User: The target is the RIIa domain-containing protein from Trypanosomatidae, possibly one domain of a longer chain. The binder is a 64-residue minibinder.
Target sequence: MADHATAALMAEPTLKEAAAAVFNEEECTALKANLRAEQIAQAKYLRAHPEIHKAVQEGLARVLQSQPEDPVTFLTQYFLSEEFLHQRQP
Starting binder: MTVKEVAEKLSREFEKEMAKERKIRREKYMKGEMSKEELKKEIKKEYKDKIGHGFFIAELLKDN

Here is the predicted structure of the unmutated complex.
Amino acid sequence: MADHATAALMAEPTLKEAAAAVFNEEECTALKANLRAEQIAQAKYLRAHPEIHKAVQEGLARVLQSQPEDPVTFLTQYFLSEEFLHQRQP
Amino acid sequence: MTVKEVAEKLSREFEKEMAKERKIRREKYMKGEMSKEELKKEIKKEYKDKIGHGFFIAELLKDN
């Protein structure tokens, strides 16, 4: 029982715990720098593509109008829908 | 339901999916089905997905 409880805890680590188990100190420092660069790159991408903000707000409006029991599934289906895809193309 | 409640539900689902994926890749690694370098790449991808999720939530809350 103690061995299985310990194994269960080790089998479901947080992201930080998973990284610490695999990356050494130098690799962790490089990872942090890489992720900071990634954060900057993604922010630049969002600023260059205002259609993303519009799409998010349209999806949100649909959720708020519809009041679905499961908004996560609703948004997933909306972003995959032909209606959404046609809006994005024209 | 409020914009904040939608954002909270989306974040809970995101974390649940990330935890599930984390468990699967760890199991593959322990079985020898994934190299250590592949595991490092998957961990980096998870961090990048978390960054992207953060921006998505920020866009959702913007102007609302």
How does this starting design sit on the target?

Advisor: Everything here, the structures as well as the changes in binding, is computed; nothing has been measured. In the model, two binder helices lie against the target. On helix 1, the binder's Leu10 and Glu13 sit by target Val72, while Arg22 and Arg26 reach backbone groups near the target's start, at Pro13 and Met10. On helix 2, Ile43, Tyr47, Ile51 and Phe55 run along a largely greasy groove lined by target Ala18, Val22, Leu35 and Leu46. Lys40 pairs with target Glu27, and Glu59 hydrogen-bonds to target His53. This design is the first baseline.

User: Start with a triple variant: lysine 9 to histidine, lysine 23 to arginine and isoleucine 51 to serine. Is it a weaker or stronger partner for the target?

Advisor: Weaker, by prediction. Ile51 lies against target Leu35, Glu38 and Gln39; Ser51 swaps that for a hydrogen bond to target Gln42. His9 loses Lys9's contact with target Pro71, though Arg23 gains a salt bridge to target Glu12. Losing greasy surface at 51 may matter, but three mutations came together, so none can be singled out. The baseline stays.

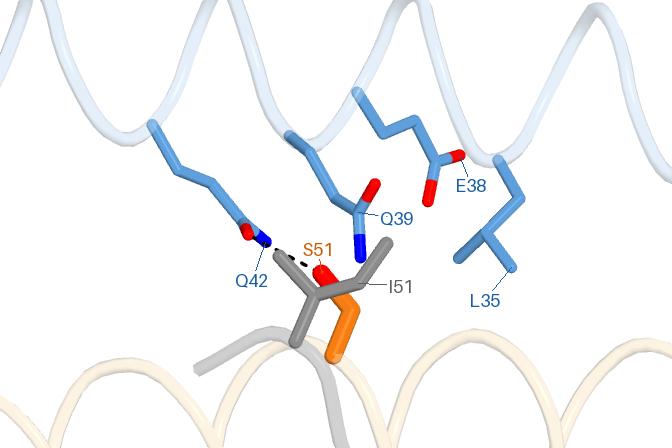
Isoleucine 51 to serine, with the old side chain gray, the new one orange, and target Leu35, Glu38, Gln39 and Gln42 blue. Each close-up shows one of several predicted models, with close polar atoms joined by dashes; the discussion ignores those that don't recur across predictions.

User: Next, arginine 26 to lysine, leucine 60 to valine and lysine 62 to glycine. Would this variant hurt the binder's grip on the target?

Advisor: No, binding is predicted to hold about steady. Arg26 hydrogen-bonds to the backbone of target Met10; Lys26 does the same with neighbouring Ala11 and touches Pro13. Val60 keeps target Leu60 but gives up Val56 and a backbone hydrogen bond to Gln57, and Gly62 loses His53. A positive charge remains at 26, which may help explain the small effect, though the combination hides individual contributions. The baseline is unchanged.

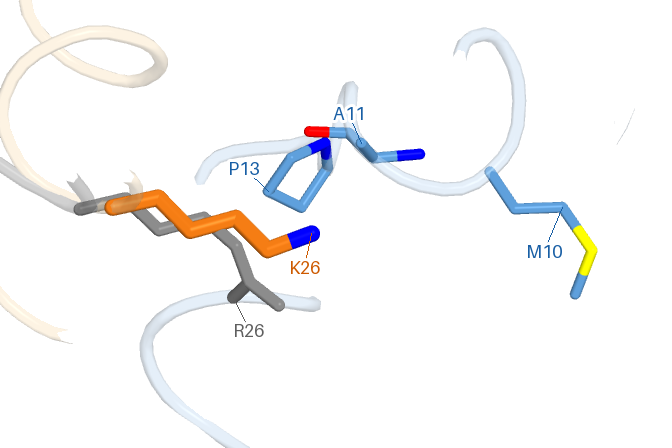
Arginine 26 to lysine, near target Met10, Ala11 and Pro13.

User: Now a single mutation on helix 1, arginine 22 to leucine. Does this variant bind more tightly or more loosely than the baseline?

Advisor: Much more loosely, according to the prediction. Arg22's side chain hydrogen-bonds to the backbone of target Pro13 and lies along Thr14 and Leu15. Leucine cannot make that hydrogen bond, which is a likely reason for the loss. The model finds no dependable placement for the variant, so its new contacts can't be read. Arg22 stays in the baseline.

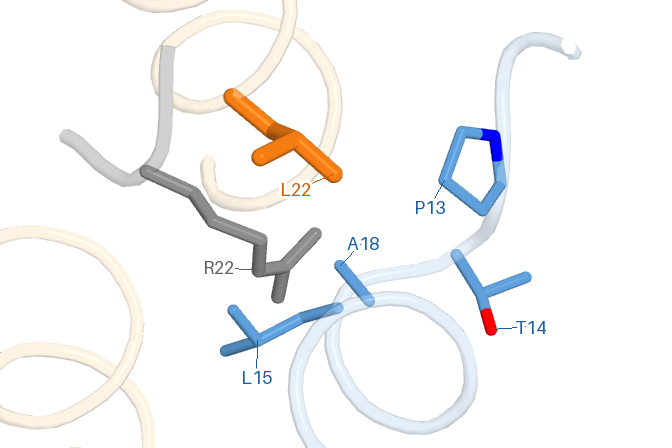
Arginine 22 to leucine, near target Pro13, Thr14, Leu15 and Ala18.

User: Glutamate 13 to serine, also on helix 1. How should this variant be ranked against the baseline?

Advisor: Above it, in the predictions. Glu13 rests against target Val72, and Ser13 touches the same valine, so the contact list alone doesn't explain the gain. One inference is that a charged side chain with no partner gains little beside a greasy valine, and a small neutral one suits the spot better. Ser13 is carried forward in the new baseline.

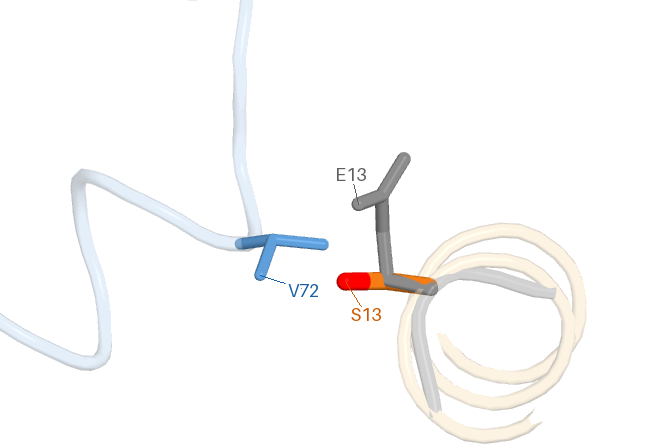
Glutamate 13 to serine, beside target Val72.

User: With Ser13 in place, take lysine 36 to asparagine, at the start of helix 2. What happens to binding?

Advisor: It is expected to go down, and by a lot. Lys36 lies along target Val22, with the acidic Glu27 in the same region. Asparagine is shorter and uncharged, so it probably offers less to both. As with leucine at 22, no reliable docked arrangement emerges, so the replacement contacts are unknown. The baseline keeps Lys36.

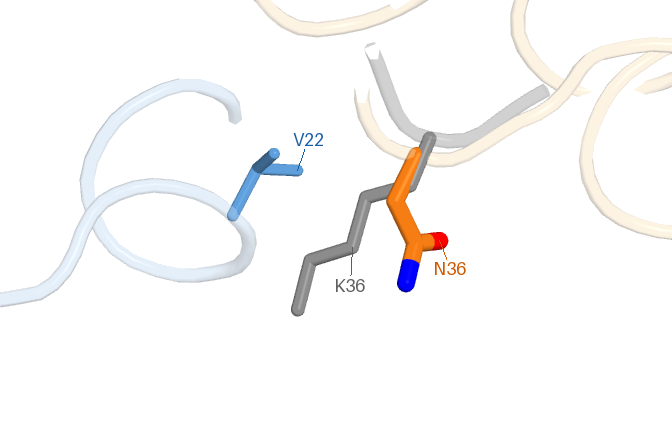
Lysine 36 to asparagine, laid onto the earlier design's pose, near target Val22.

User: Isoleucine 51 comes up again, this time alone and changed to alanine. Is this variant a weaker or stronger partner?

Advisor: Much weaker, the model suggests. Ile51 covers target Leu35, Glu38 and Gln39 from the middle of helix 2. Ala51 makes only slight contact with Gln39 and Gln42, and the Leu35 contact disappears. This mutation stands alone, so the loss belongs to position 51: the likely reason is that alanine is too small to fill the space. Ile51 remains.

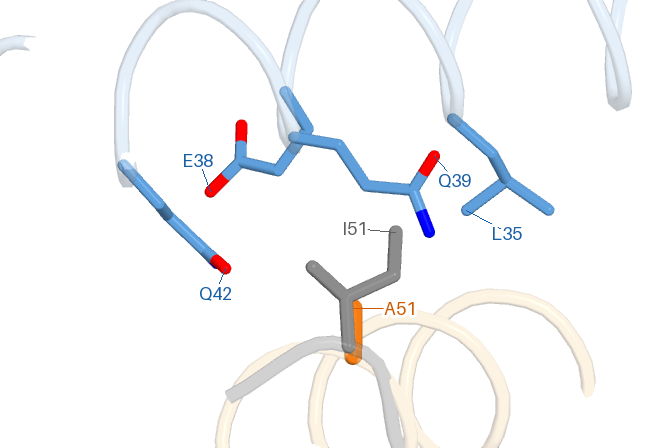
Isoleucine 51 to alanine, near target Leu35, Glu38, Gln39 and Gln42.

User: Three mutations on helix 2 now: leucine 39 to alanine, lysine 44 to arginine and glycine 52 to alanine. Would this variant hurt the binder's grip?

Advisor: No, it is predicted to improve it. The direct contacts hardly move: residue 39 still touches target Val22, residue 44 still touches Phe23, and the backbone at 52 still hydrogen-bonds to Gln42. The binder's Tyr29 also gains contact with Val22. Alanine generally favors a helix more than glycine does, which might help at 52, but the three cannot be separated. All three join Ser13 in the new baseline.

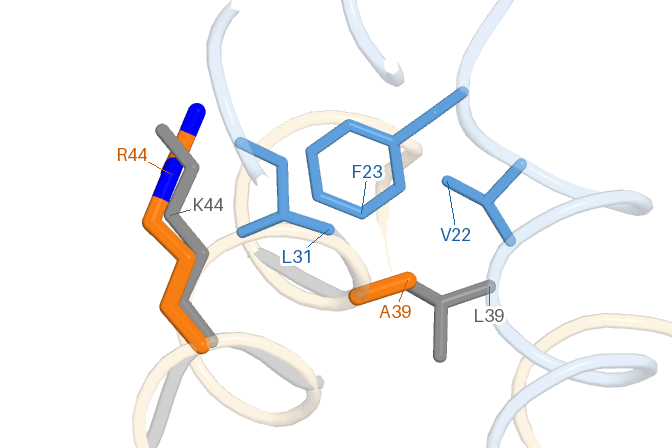
Leucine 39 to alanine and lysine 44 to arginine, near target Val22, Phe23 and Leu31.

User: Arginine 44 is new to the baseline. If it becomes methionine, does the variant bind more tightly or more loosely?

Advisor: Neither; the two are predicted to bind about equally well. Arg44 lies on target Phe23, whereas Met44 shifts to Leu31, Asn34 and Leu35. Lys36 gains a salt bridge to target Glu27, while Ile51 loses Leu35. Long side chains of either type seem able to find a surface here, and the gains and losses may offset. The baseline keeps Arg44.

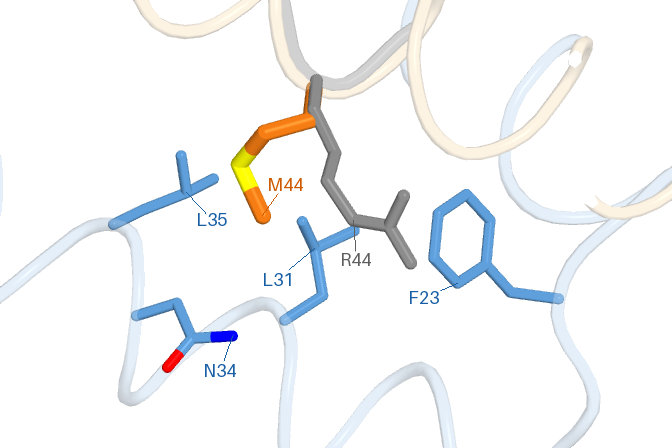
Arginine 44 to methionine, near target Phe23, Leu31, Asn34 and Leu35.

User: Asparagine was tried at 36. What about lysine 36 to arginine: how should that variant rank against the baseline?

Advisor: About level, by prediction. Lys36 touches target Val22. Arg36 instead hydrogen-bonds to Val22's backbone and forms a salt bridge with Glu27, yet these extra polar contacts bring no clear gain. Set beside the asparagine result, this suggests that a long, positive side chain is what matters here, and either kind will do. Lys36 stays.

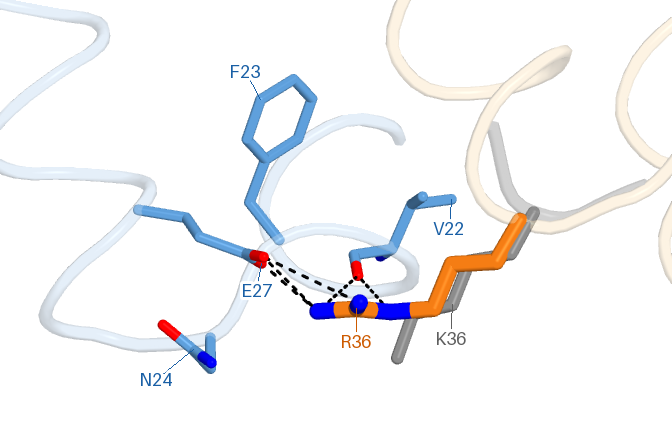
Lysine 36 to arginine, near target Val22, Phe23, Asn24 and Glu27.

User: Toward the end of helix 2, glutamate 59 to valine. What happens to binding in this variant?

Advisor: It likely goes down. Glu59's side chain hydrogen-bonds to target His53 and also touches Val56. Val59 still touches both residues, and the backbone hydrogen bond to Gln57 survives, but valine's side chain can't hydrogen-bond to His53. That lost polar contact is a reasonable explanation, though Ile51 also loses its touch on Gln42. The baseline keeps Glu59.

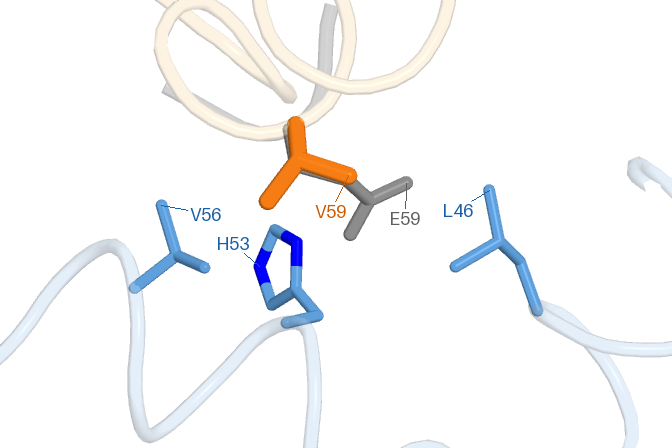
Glutamate 59 to valine, near target Leu46, His53 and Val56.

User: Back to position 13, with serine 13 to alanine. Is this variant a weaker or stronger partner?

Advisor: Apparently neither; the prediction puts it level with the baseline. Ala13 rests against target Val72 just as Ser13 does. The serine hydroxyl has no listed partner on the target, so losing it should cost little. Small and uncharged seems to be enough here. Ser13 stays.

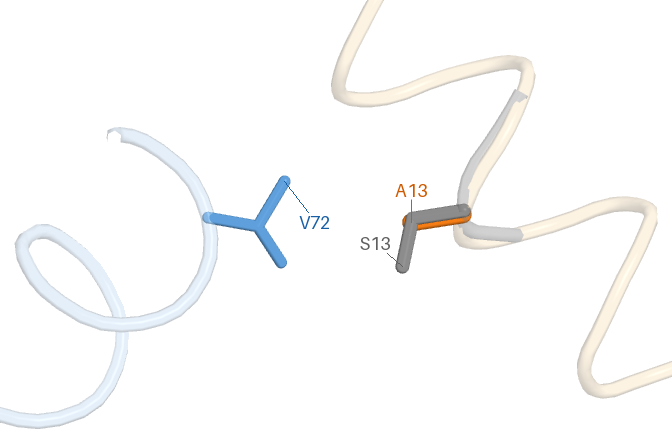
Serine 13 to alanine, beside target Val72.

User: A wider set: leucine 10 to glutamate, isoleucine 43 to valine and phenylalanine 56 to tryptophan. Would this variant weaken the grip?

Advisor: Yes, and severely, in the model. Leu10 sits on target Val72 and Leu75, but Glu10 has no lasting contact. Val43 keeps Ala19 and Phe23 while losing Val22, and Trp56 makes less of Val56 than Phe56 did. The binder's Met1 and Val3 also lose their contacts. A charge placed at a greasy patch is a plausible culprit, but the three mutations aren't tested apart. None is kept.

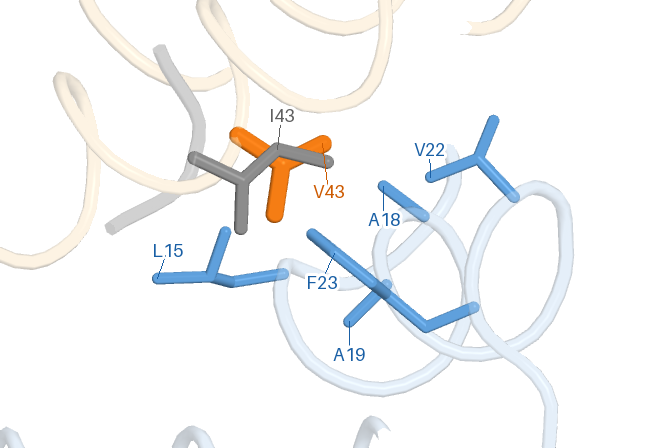
Isoleucine 43 to valine, near target Leu15, Ala18, Ala19, Val22 and Phe23.

User: Valine 3 to isoleucine, glutamate 46 to aspartate and lysine 50 to glycine, all together. Does this variant bind more tightly or more loosely than the baseline?

Advisor: Far more loosely, it is predicted. The contacts don't account for a drop that large. Ile3 keeps target Leu60 and adds Leu64, Asp46 still touches Leu15, and Lys50 had only a marginal contact to lose. Glycine tends to loosen helices, so Gly50 could be to blame, but that is a guess within a combined change. The baseline stands.

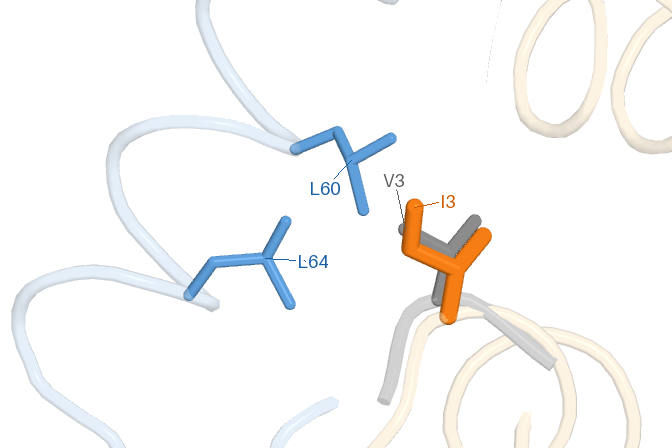
Valine 3 to isoleucine, near target Leu60 and Leu64.

User: Lysine 48 to glutamate reverses a charge on helix 2. How should this variant rank?

Advisor: Roughly level with the baseline, by prediction. Lys48 lies next to target Glu38, and Glu48 stays there despite the like charges. Arg44 moves from Phe23 to Leu31, and Ile51 loses Glu38. The expected repulsion doesn't show up as a clear loss, perhaps because this pair is exposed to water. Lys48 is retained.

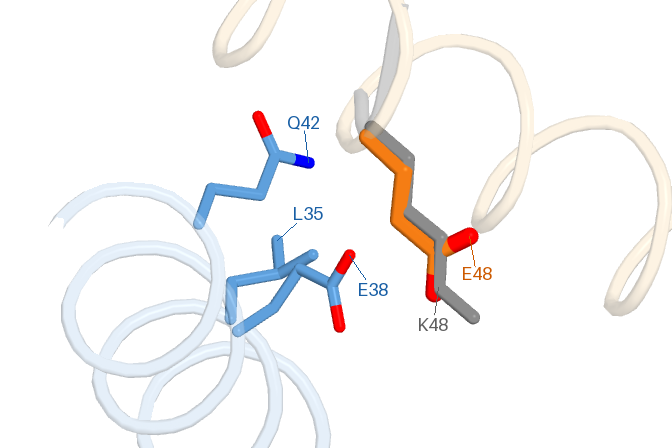
Lysine 48 to glutamate, near target Leu35, Glu38 and Gln42.

User: Alanine 39 to serine next. What happens to binding?

Advisor: It likely stays put. Ala39 touches target Val22; Ser39 hardly reaches it, and Ile43 loses its contact with Val22 as well. Even so, the predicted binding is about the same, which suggests that contact at 39 contributes little. The baseline keeps Ala39.

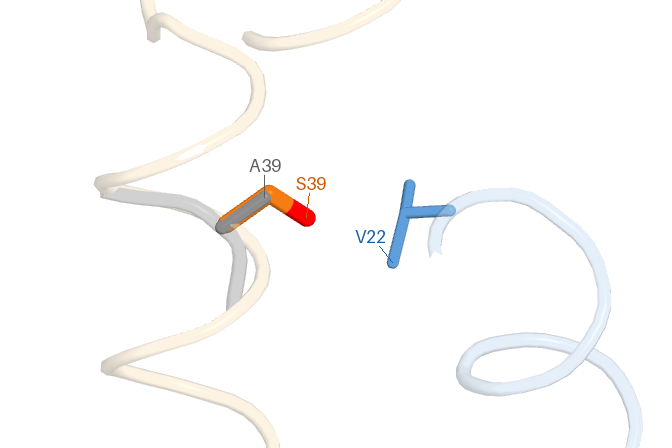
Alanine 39 to serine, near target Val22.

User: Position 26 again, now arginine 26 to tryptophan. Is this variant a weaker or stronger partner?

Advisor: Stronger, the prediction says. In the current baseline Arg26 touches only target Pro13. Trp26 keeps Pro13, reaches Ala18 and Ala21, and hydrogen-bonds to the backbone of Met10. Nearby, Lys23 gains a salt bridge to Glu12. A broad aromatic side chain probably suits this mostly greasy pocket better than a charged one. Trp26 joins the baseline.

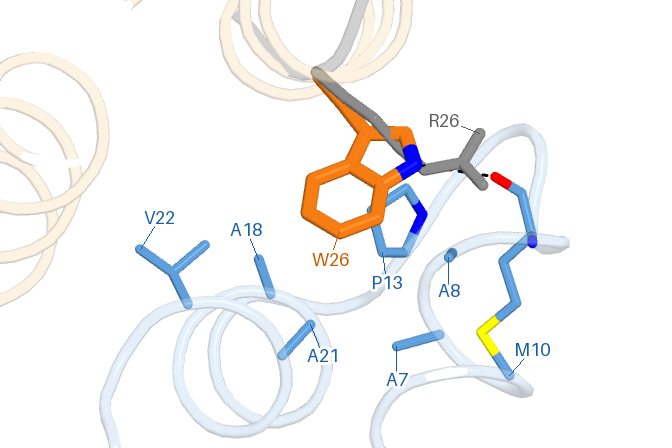
Arginine 26 to tryptophan, near target Ala7, Ala8, Met10, Pro13, Ala18, Ala21 and Val22.

User: Does it have to be tryptophan? Would tryptophan 26 to phenylalanine hurt the grip?

Advisor: No, binding is expected to hold about steady. Phe26 keeps target Pro13, Ala18 and Ala21 but loses the hydrogen bond to Met10's backbone, so the shared aromatic contact may count for more than that bond. Lys62's backbone also loses Gln57, while Arg22 gains Ala18. Trp26 stays.

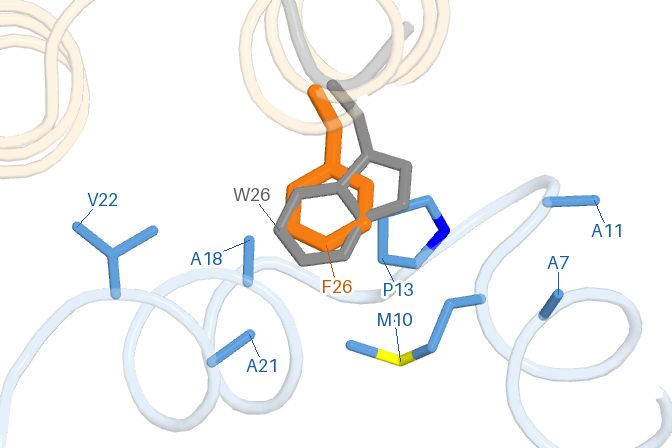
Tryptophan 26 to phenylalanine, near target Ala7, Met10, Ala11, Pro13, Ala18, Ala21 and Val22.

User: Which design comes out best overall?

Advisor: The one carrying glutamate 13 to serine, arginine 26 to tryptophan, leucine 39 to alanine, lysine 44 to arginine and glycine 52 to alanine. It is predicted to bind far better than the starting design, though whether it really binds is unknown.
Best design: MTVKEVAEKLSRSFEKEMAKERKIRWEKYMKGEMSKEEAKKEIRKEYKDKIAHGFFIAELLKDN

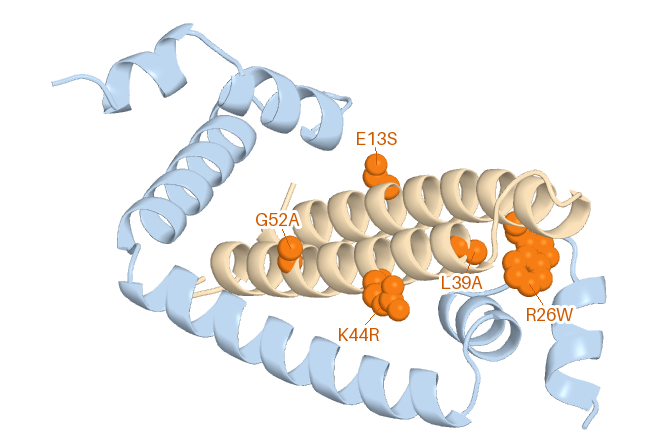
The whole final complex, target pale blue and binder pale orange, with the side chains that differ from the start as orange spheres.

User: So what does this target want from a binder?

Advisor: The predictions favor a greasy helix 2 in the groove, held at its edges by a few well-placed polar groups. Position 51 needs a bulky greasy side chain: alanine alone costs a lot, and serine appears in a weaker combination. Position 26 favors an aromatic, tryptophan or phenylalanine, against target Pro13, Ala18 and Ala21.

Among polar positions, keep arginine at 22 for the backbone of target Pro13, a long positive side chain at 36 near Val22 and Glu27, and glutamate at 59 for His53. At 13, beside Val72, choose something small and uncharged.

Other positions are more forgiving. Serine matches alanine at 39, methionine matches arginine at 44, and either charge is tolerated at 48. Alanine at 52 came in with a helpful set, so its own share is unknown.

Avoid shrinking 51, removing the charge at 36 or replacing Arg22 with a greasy residue. Be wary of a charge at 10 and of glycine at 50: both appear in badly weakened combinations, but neither has been tested alone.